# Shaping a minibinder against FabG

An arginine juts from the end of a target helix, with binder side chains gathered around it. The target is 3-oxoacyl-[acyl-carrier-protein] reductase FabG, and the design is a 94-residue minibinder with an acidic N-terminal tail. All structures and binding changes here are computed, and none was checked by measurement.

Target sequence: MRFKGKRALVTGAAGGIGKVISQMLRAEGARVAAADRNCDAVDAEVRISGNLLDPAYADALPRTATKALGGLDIIINNAGVITRGPVTETSDQDWALSIGVNVEAPFRICRAGIPLLAEAGGGAIVNIASCWGVHPGPNHAVYCMTKAAIASLTQCMGRDHAHQGIHINAVCPNEVDTPMLRTGFEKRGFDPATAIAELGRTVPLGRVARPEDIADVVLFLASDAARYMCGSLVEVNGGKPVS

Starting design: GDYDDDYDDDDEEVTEDEKKIYKSLFKIFVNAESASPAEIEAWLAEFKALLKADPNKDPARKRKIVYIMNFHFGNIRSPLIQAITARILRLVDQ

This is the structural model for those sequences.
């Protein structure tokens, strides 16, 4: 039990990857504060429903989790949104959504959370970036930009707060088999299981990632095994972005 | 998380003609690396015919095709895939 006695805040905890991260942390002895738009059905010790676009919610989130859990050791910034299009087709609304959820919220959470981790004697932050934050893809300019921003912020914080016993790293996933991906395939007339298996033939590893493939790395980065990693960007991609 | 591969709430209803177009697109890209040049040309001709058969020239359809192609296949660094992408983009713009 790598996380016995540990207290973790997980954003995006109702979604595909976030749900699995929360489940796996709890299976290894952590107590979890789950944060998402609606956490009513999330299986966690503490549920904190709210909108990350609300600065007051994002600012308060680490202290609310700390108060409810009796301390804080781990922050997983998993919440994110994808917006599409080149710069010239990106609306002000999509811009504000992308910046607000992918950049501003994790910044506010880290700013409020780092002192709380330090008070606990150290801890870990894991940010969910993207392979597109390191190797930008086509036709998703603002999304790629926001994931590059979180990658850079991770490197800065990893350096700046290492002396406080806080190790801060990012995971950079590629495409992951989530309910949202499956719903998108259904909408377009595919059988999701068949489409995902076929898509897997374009991945050098031979399959699309499962949420557990990402969550395993997140848990490693959150654990004491990663204590000497400060500001690392860890690609979990099945070989796809580099082939 | 709030990871959303297709977050856009403004998605219009997907027509039966659009579903055929998406399946043709997917077949091309998923099978390209194992296909003969003749098979690829046949599949591109099929894709072109599906675009022409759909009388609806809604700009949103073109944008959706481009988004789906780029999302699933845009980070594949094969010269063959890049060439097919360029062919598809030209067809969609017609």

Each round makes swaps in the current lead, the best design so far. Residues are the binder's unless marked as the target's.

## The helices and their neighboring loops

Round 1. What happens with V14→R, Y22→D and N31→S?

Result: Predicted binding is sharply reduced. In helix 1, Y22 rests against target R188 and F190 and N31 hydrogen-bonds to target R201, while loop residue V14 grazes target K187 and R188. The variant cannot be placed reliably, so blaming the lost ring is only an inference.

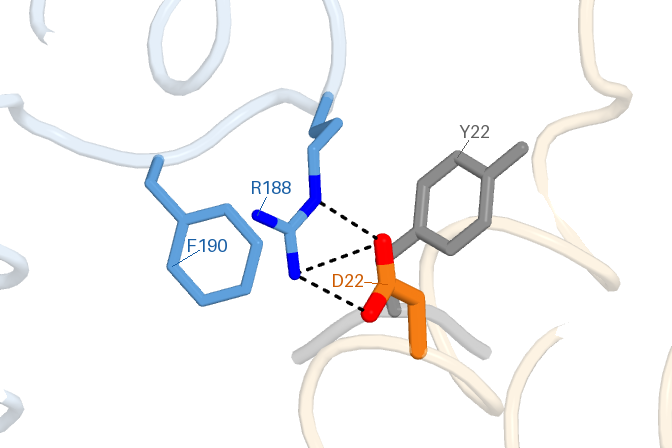
Y22→D beside target R188 and F190, with the old side chain gray, the new one orange and target residues blue. Only one of the repeated predictions is pictured each time, with dashes for its possible hydrogen bonds; only those that persist from model to model count as bonds in the text.

Round 2. How do Y7→L, Y67→K and N70→R fare?

Result: The variant is predicted to bind far worse. In the current lead, Y7 meets target V81 and L97, Y67 meets target R84, and N70 meets target P138 and N139. No dependable pose emerges, though new positive charges on helix 3 might repel that arginine.

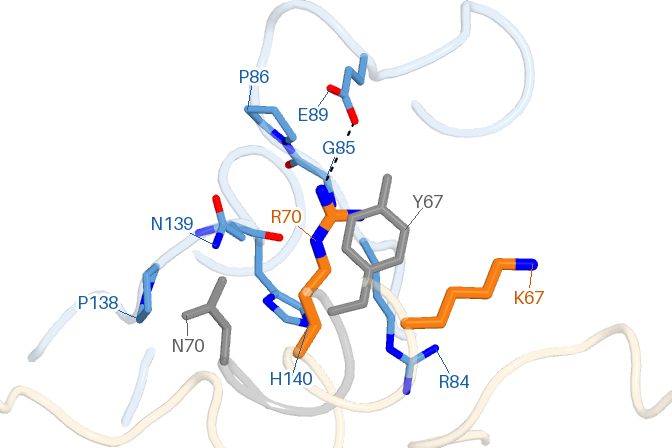
N70→R and Y67→K with target R84, E89, P138 and N139.

Round 3. What follows from G1→I, K23→F and I76→K?

Result: Predicted affinity decreases steeply. G1 only brushes the target, but K23 hydrogen-bonds to the backbone of target G189, which a phenylalanine side chain cannot do. Loop residue I76 lies against target T202 and K240, where lysine could face repulsion. The variant's placement is too uncertain to check either idea.

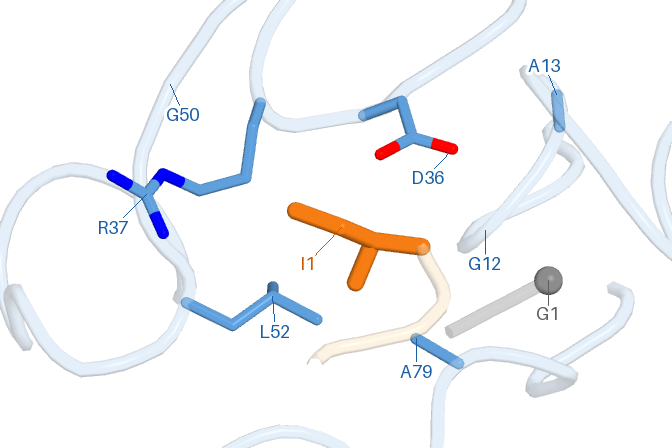
G1→I with target D36, R37 and L52.

Round 4. What do F29→Y, R77→V and S78→L do?

Result: Predicted binding is reduced. Y29 in helix 1 gains a hydrogen bond to target K240, but neither loop swap makes lasting contact. The binder shifts, parting Y7, Y67 and I68 from target L97, R84 and R188, respectively. Those losses may outweigh the new bond.

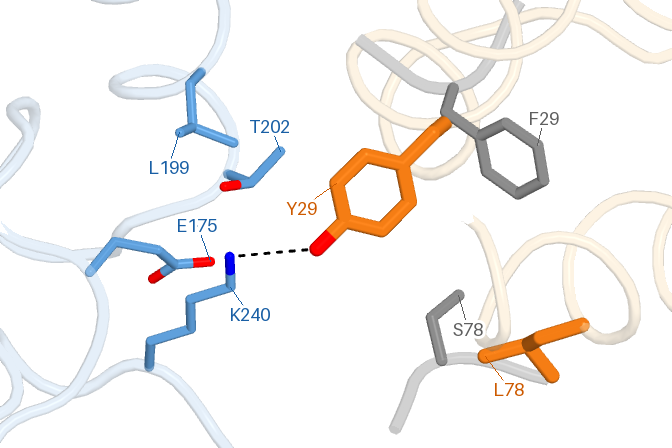
F29→Y and S78→L with target E175, L199, T202 and K240.

Round 5. How does the design respond to F73→E and R77→K?

Result: It is predicted to bind much worse. F73 in helix 3 leans on target L199, whereas R77 hardly reaches the target. A carboxylate beside that leucine is plausibly costly, but there is no trustworthy pose to show it.

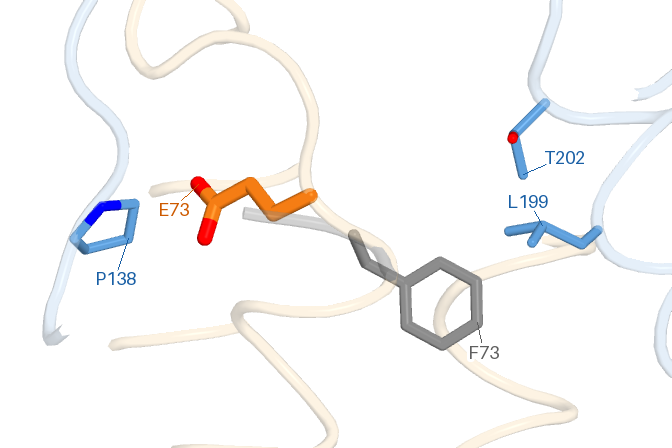
F73→E with target P138, L199 and T202.

Round 6. What about G1→H, N31→E and V66→G?

Result: Predicted affinity decreases. E31 turns the hydrogen bond with target R201 into a salt bridge, yet K19 and K23 lose their packing against target R188 and G189. Positions 1 and 66 lose their faint contacts, and glycine may also loosen helix 3.

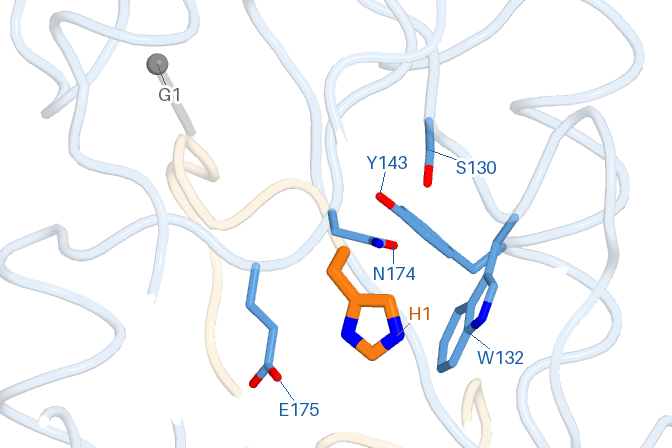
G1→H with target W132, Y143 and E175, the old binder laid onto the new pose.

Round 7. Where do D4→F and N75→K take the design?

Result: Predicted binding is greatly reduced. In the current lead, tail residue D4 touches target M180, and loop residue N75 hydrogen-bonds to target N174 beside target K240. Neighboring lysines could repel, though the variant has no convincing pose.

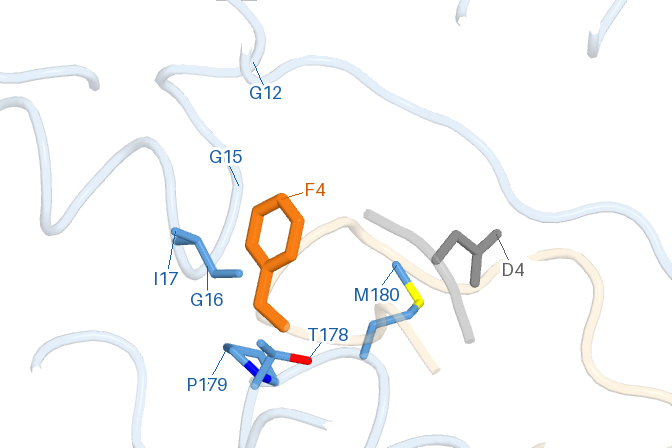
D4→F with target I17, T178 and M180, the variant laid onto the earlier design's pose.

Round 8. What comes of Y22→R with N70→I?

Result: Predicted affinity falls a long way, so the starting design remains the current lead. Arginine replaces a ring lying against target R188 with a like charge, and isoleucine removes a polar group near target N139. Without a reliable placement, either could be responsible.

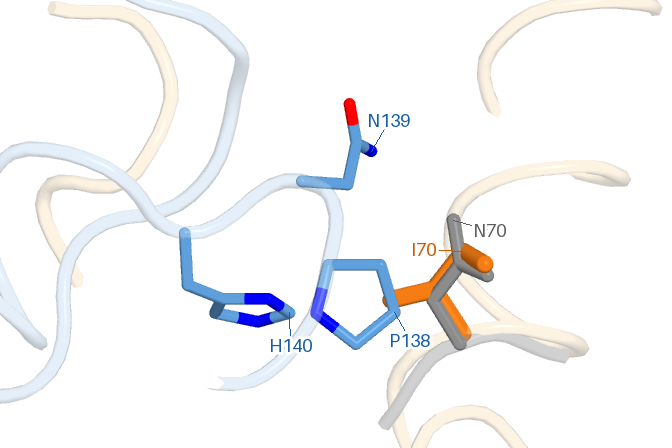
N70→I with target P138, N139 and H140, the variant laid onto the earlier design's pose.

## The acidic tail and the region around the end of helix 3

Round 9. How do D6→Y and E12→G play out?

Result: Predicted binding is improved, and both swaps carry forward. Locally little changes: Y6 skims target I82 as aspartate did, and G12 brushes target K187. Elsewhere, Y3 gains a hydrogen bond to the backbone of target A129, and D9 forms salt bridges with target R84 and R188. A less charged, more flexible tail may settle more easily.

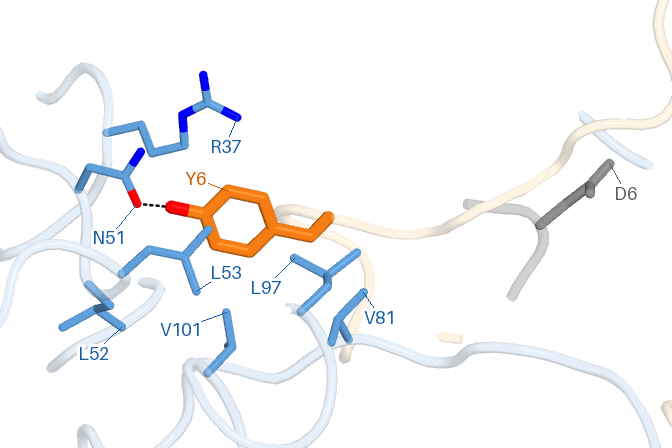
D6→Y with target R37, L52 and V101, the old binder laid onto the new pose.

Round 10. What is the effect of D9→E and R77→Y?

Result: Predicted affinity increases, making this the current lead. Where R77 touched target S243, Y77 hydrogen-bonds to target H135 and lies against target V242, a mixed surface that may suit a ring with a hydroxyl. Position 9 loses its salt bridges, while D11 gains one with target K187. Neither swap can be credited alone.

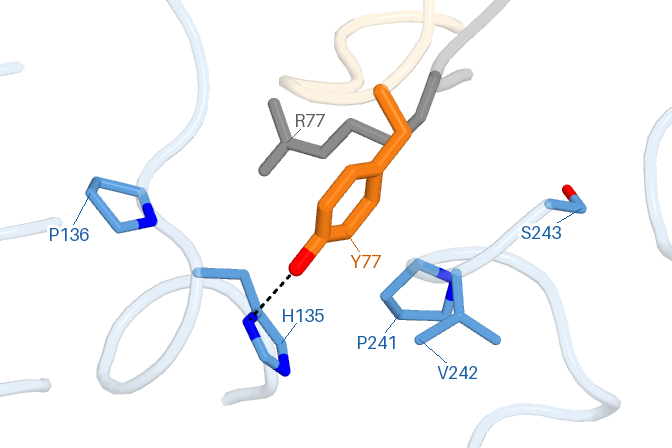
R77→Y with target H135, V242 and S243.

Round 11. What happens with D5→Y and Y6→E?

Result: Predicted binding is essentially unchanged, and the current lead stays. As modelled in that lead, Y6 nestles against target R37, L52 and V101, while D5 grazes target G80 and M180. Neither replacement holds a contact, so the contacts do not explain this tolerance.

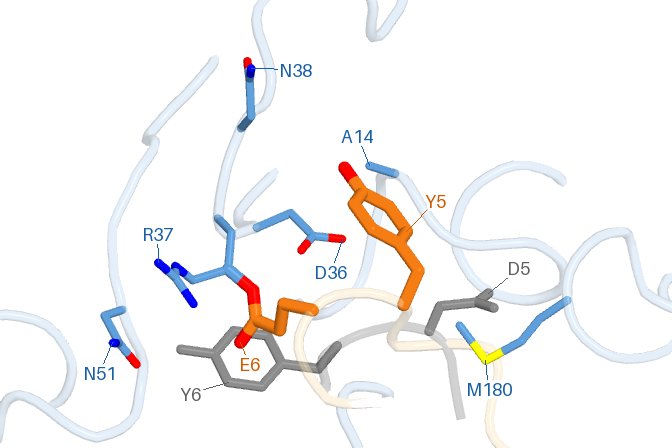
Y6→E and D5→Y with target D36, R37 and M180, the old binder laid onto the new pose.

Round 12. How about Y7→S and Y77→E?

Result: The variant is predicted to bind far worse. S7 gives up the packing against target L97, and E77 loses target H135 and V242, merely skimming target P241 and S243. Losing aromatic surface at either position could account for the drop.

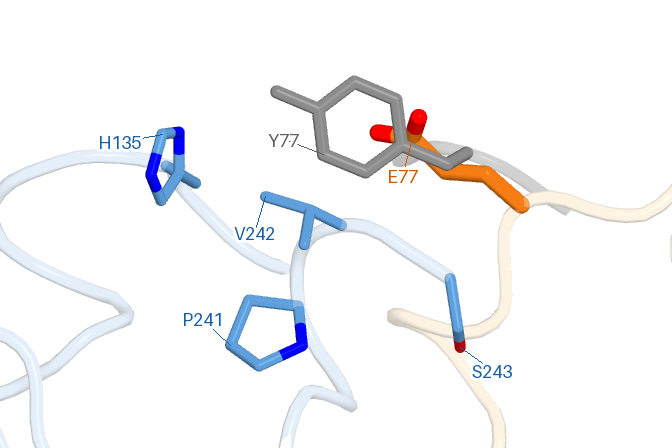
Y77→E with target H135, P241, V242 and S243.

Round 13. What do Y6→W and H72→V bring?

Result: Predicted affinity decreases. The larger W6 keeps none of tyrosine's packing. In helix 3, V72 still meets target F185 and L199 but lacks histidine's hydrogen bond to target E175 and the backbone bond to target K240. Nonpolar contact alone may be insufficient there.

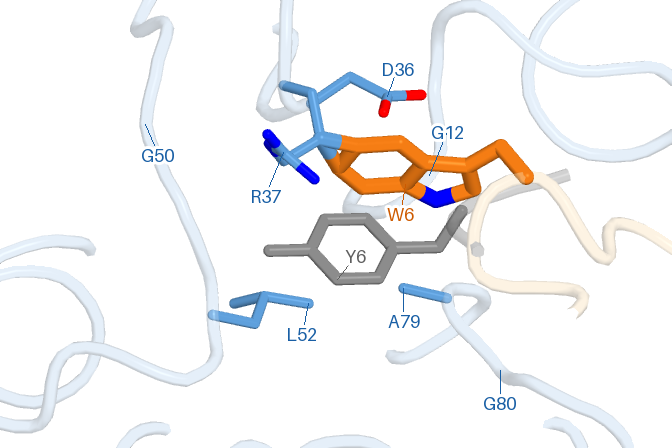
Y6→W with target D36, R37 and L52.

## Around the target's R84 and R188

Round 14. What follows from E9→D and Y22→F?

Result: Predicted binding is strongly reduced. D9 regains a salt bridge with target R84, while F22 keeps target R188 but loses target F190, and helix 3 sheds contacts too. Since aspartate served in earlier leads, the missing tyrosine hydroxyl is a suspect, though it is not tested alone.

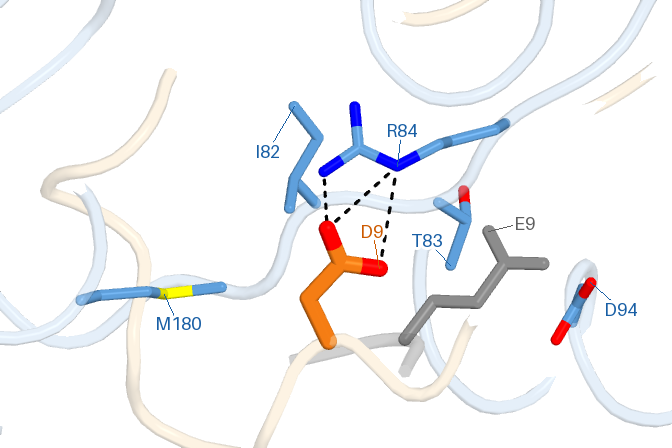
E9→D with target I82, R84 and M180.

Round 15. How do K19→R, K23→E and G74→L fare?

Result: Predicted affinity decreases sharply. In the current lead, both lysines lie against target G189, and G74 sits lightly by target W132 and P138. Glutamate cannot donate K23's hydrogen bond, and leucine may crowd the turn after helix 3. No credible pose is available to tell these apart.

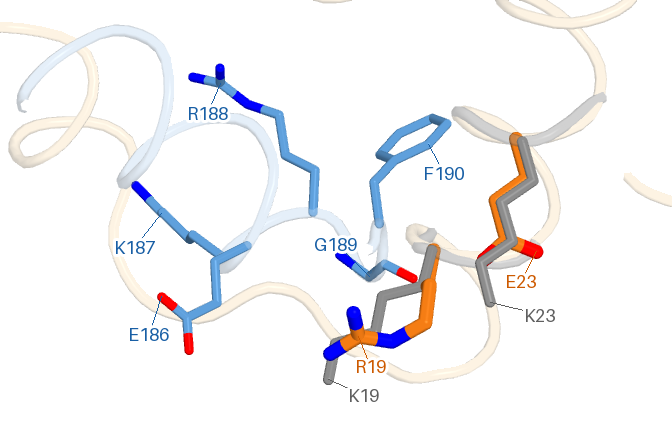
K19→R and K23→E with target R188, G189 and F190, the variant laid onto the earlier design's pose.

Round 16. What comes of P59→K, I68→V and N70→S?

Result: The design is predicted to bind better, and all three helix 3 swaps are kept. Position 59 still makes no lasting contact, V68 retains target R84 and R188, and S70 drops a hydrogen bond to target N139. In the tail, G1 and D2 gain hydrogen bonds to target Y143 and V176. Local contacts do not explain the gain.

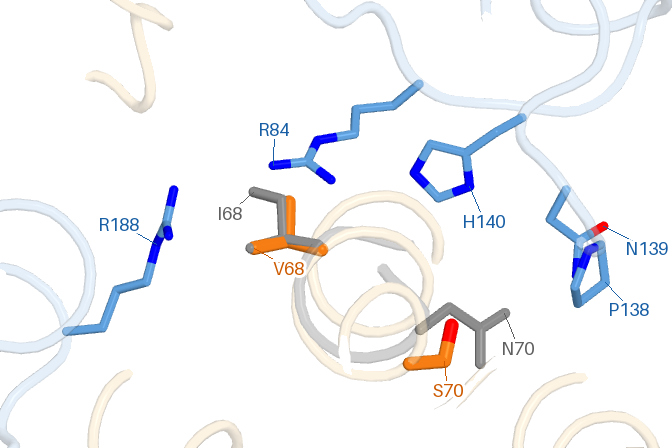
I68→V and N70→S with target R84, N139 and R188.

## The whole interface

The round 16 design is the overall best and is predicted to bind far better than the start. It carries D6→Y, D9→E, E12→G, P59→K, I68→V, N70→S and R77→Y.

Final design: GDYDDYYDEDDGEVTEDEKKIYKSLFKIFVNAESASPAEIEAWLAEFKALLKADPNKDKARKRKIVYVMSFHFGNIYSPLIQAITARILRLVDQ

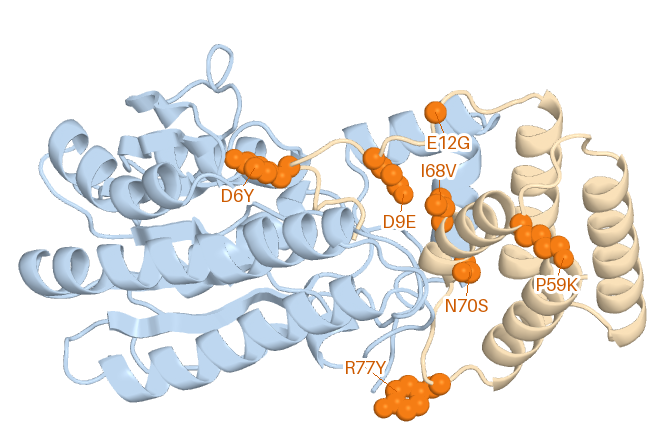
The final complex, target pale blue and binder pale orange, with side chains that differ from the start as orange spheres.

Because swaps always come in groups, preferences at single positions are inferences. The predictions favor aromatic side chains over the target's F185, F190 and L199 patch: Y22, F26, F73 and H72, the last also hydrogen-bonding to target E175. Alongside, they favor a donor such as K23 for the backbone of target G189.

In the tail, the final model pairs E9 and D11 with target R84, K187 and R188, and sets Y3, Y6 and Y7 against largely nonpolar residues, though Y6 appears replaceable. The preferred design also has tyrosine at 77 and modest side chains at 68 and 70.

The predictions argue against replacing Y22, putting acids at 23, 73 or 77, and adding positive charge at 67, 75 or 76, next to the target's own basic residues.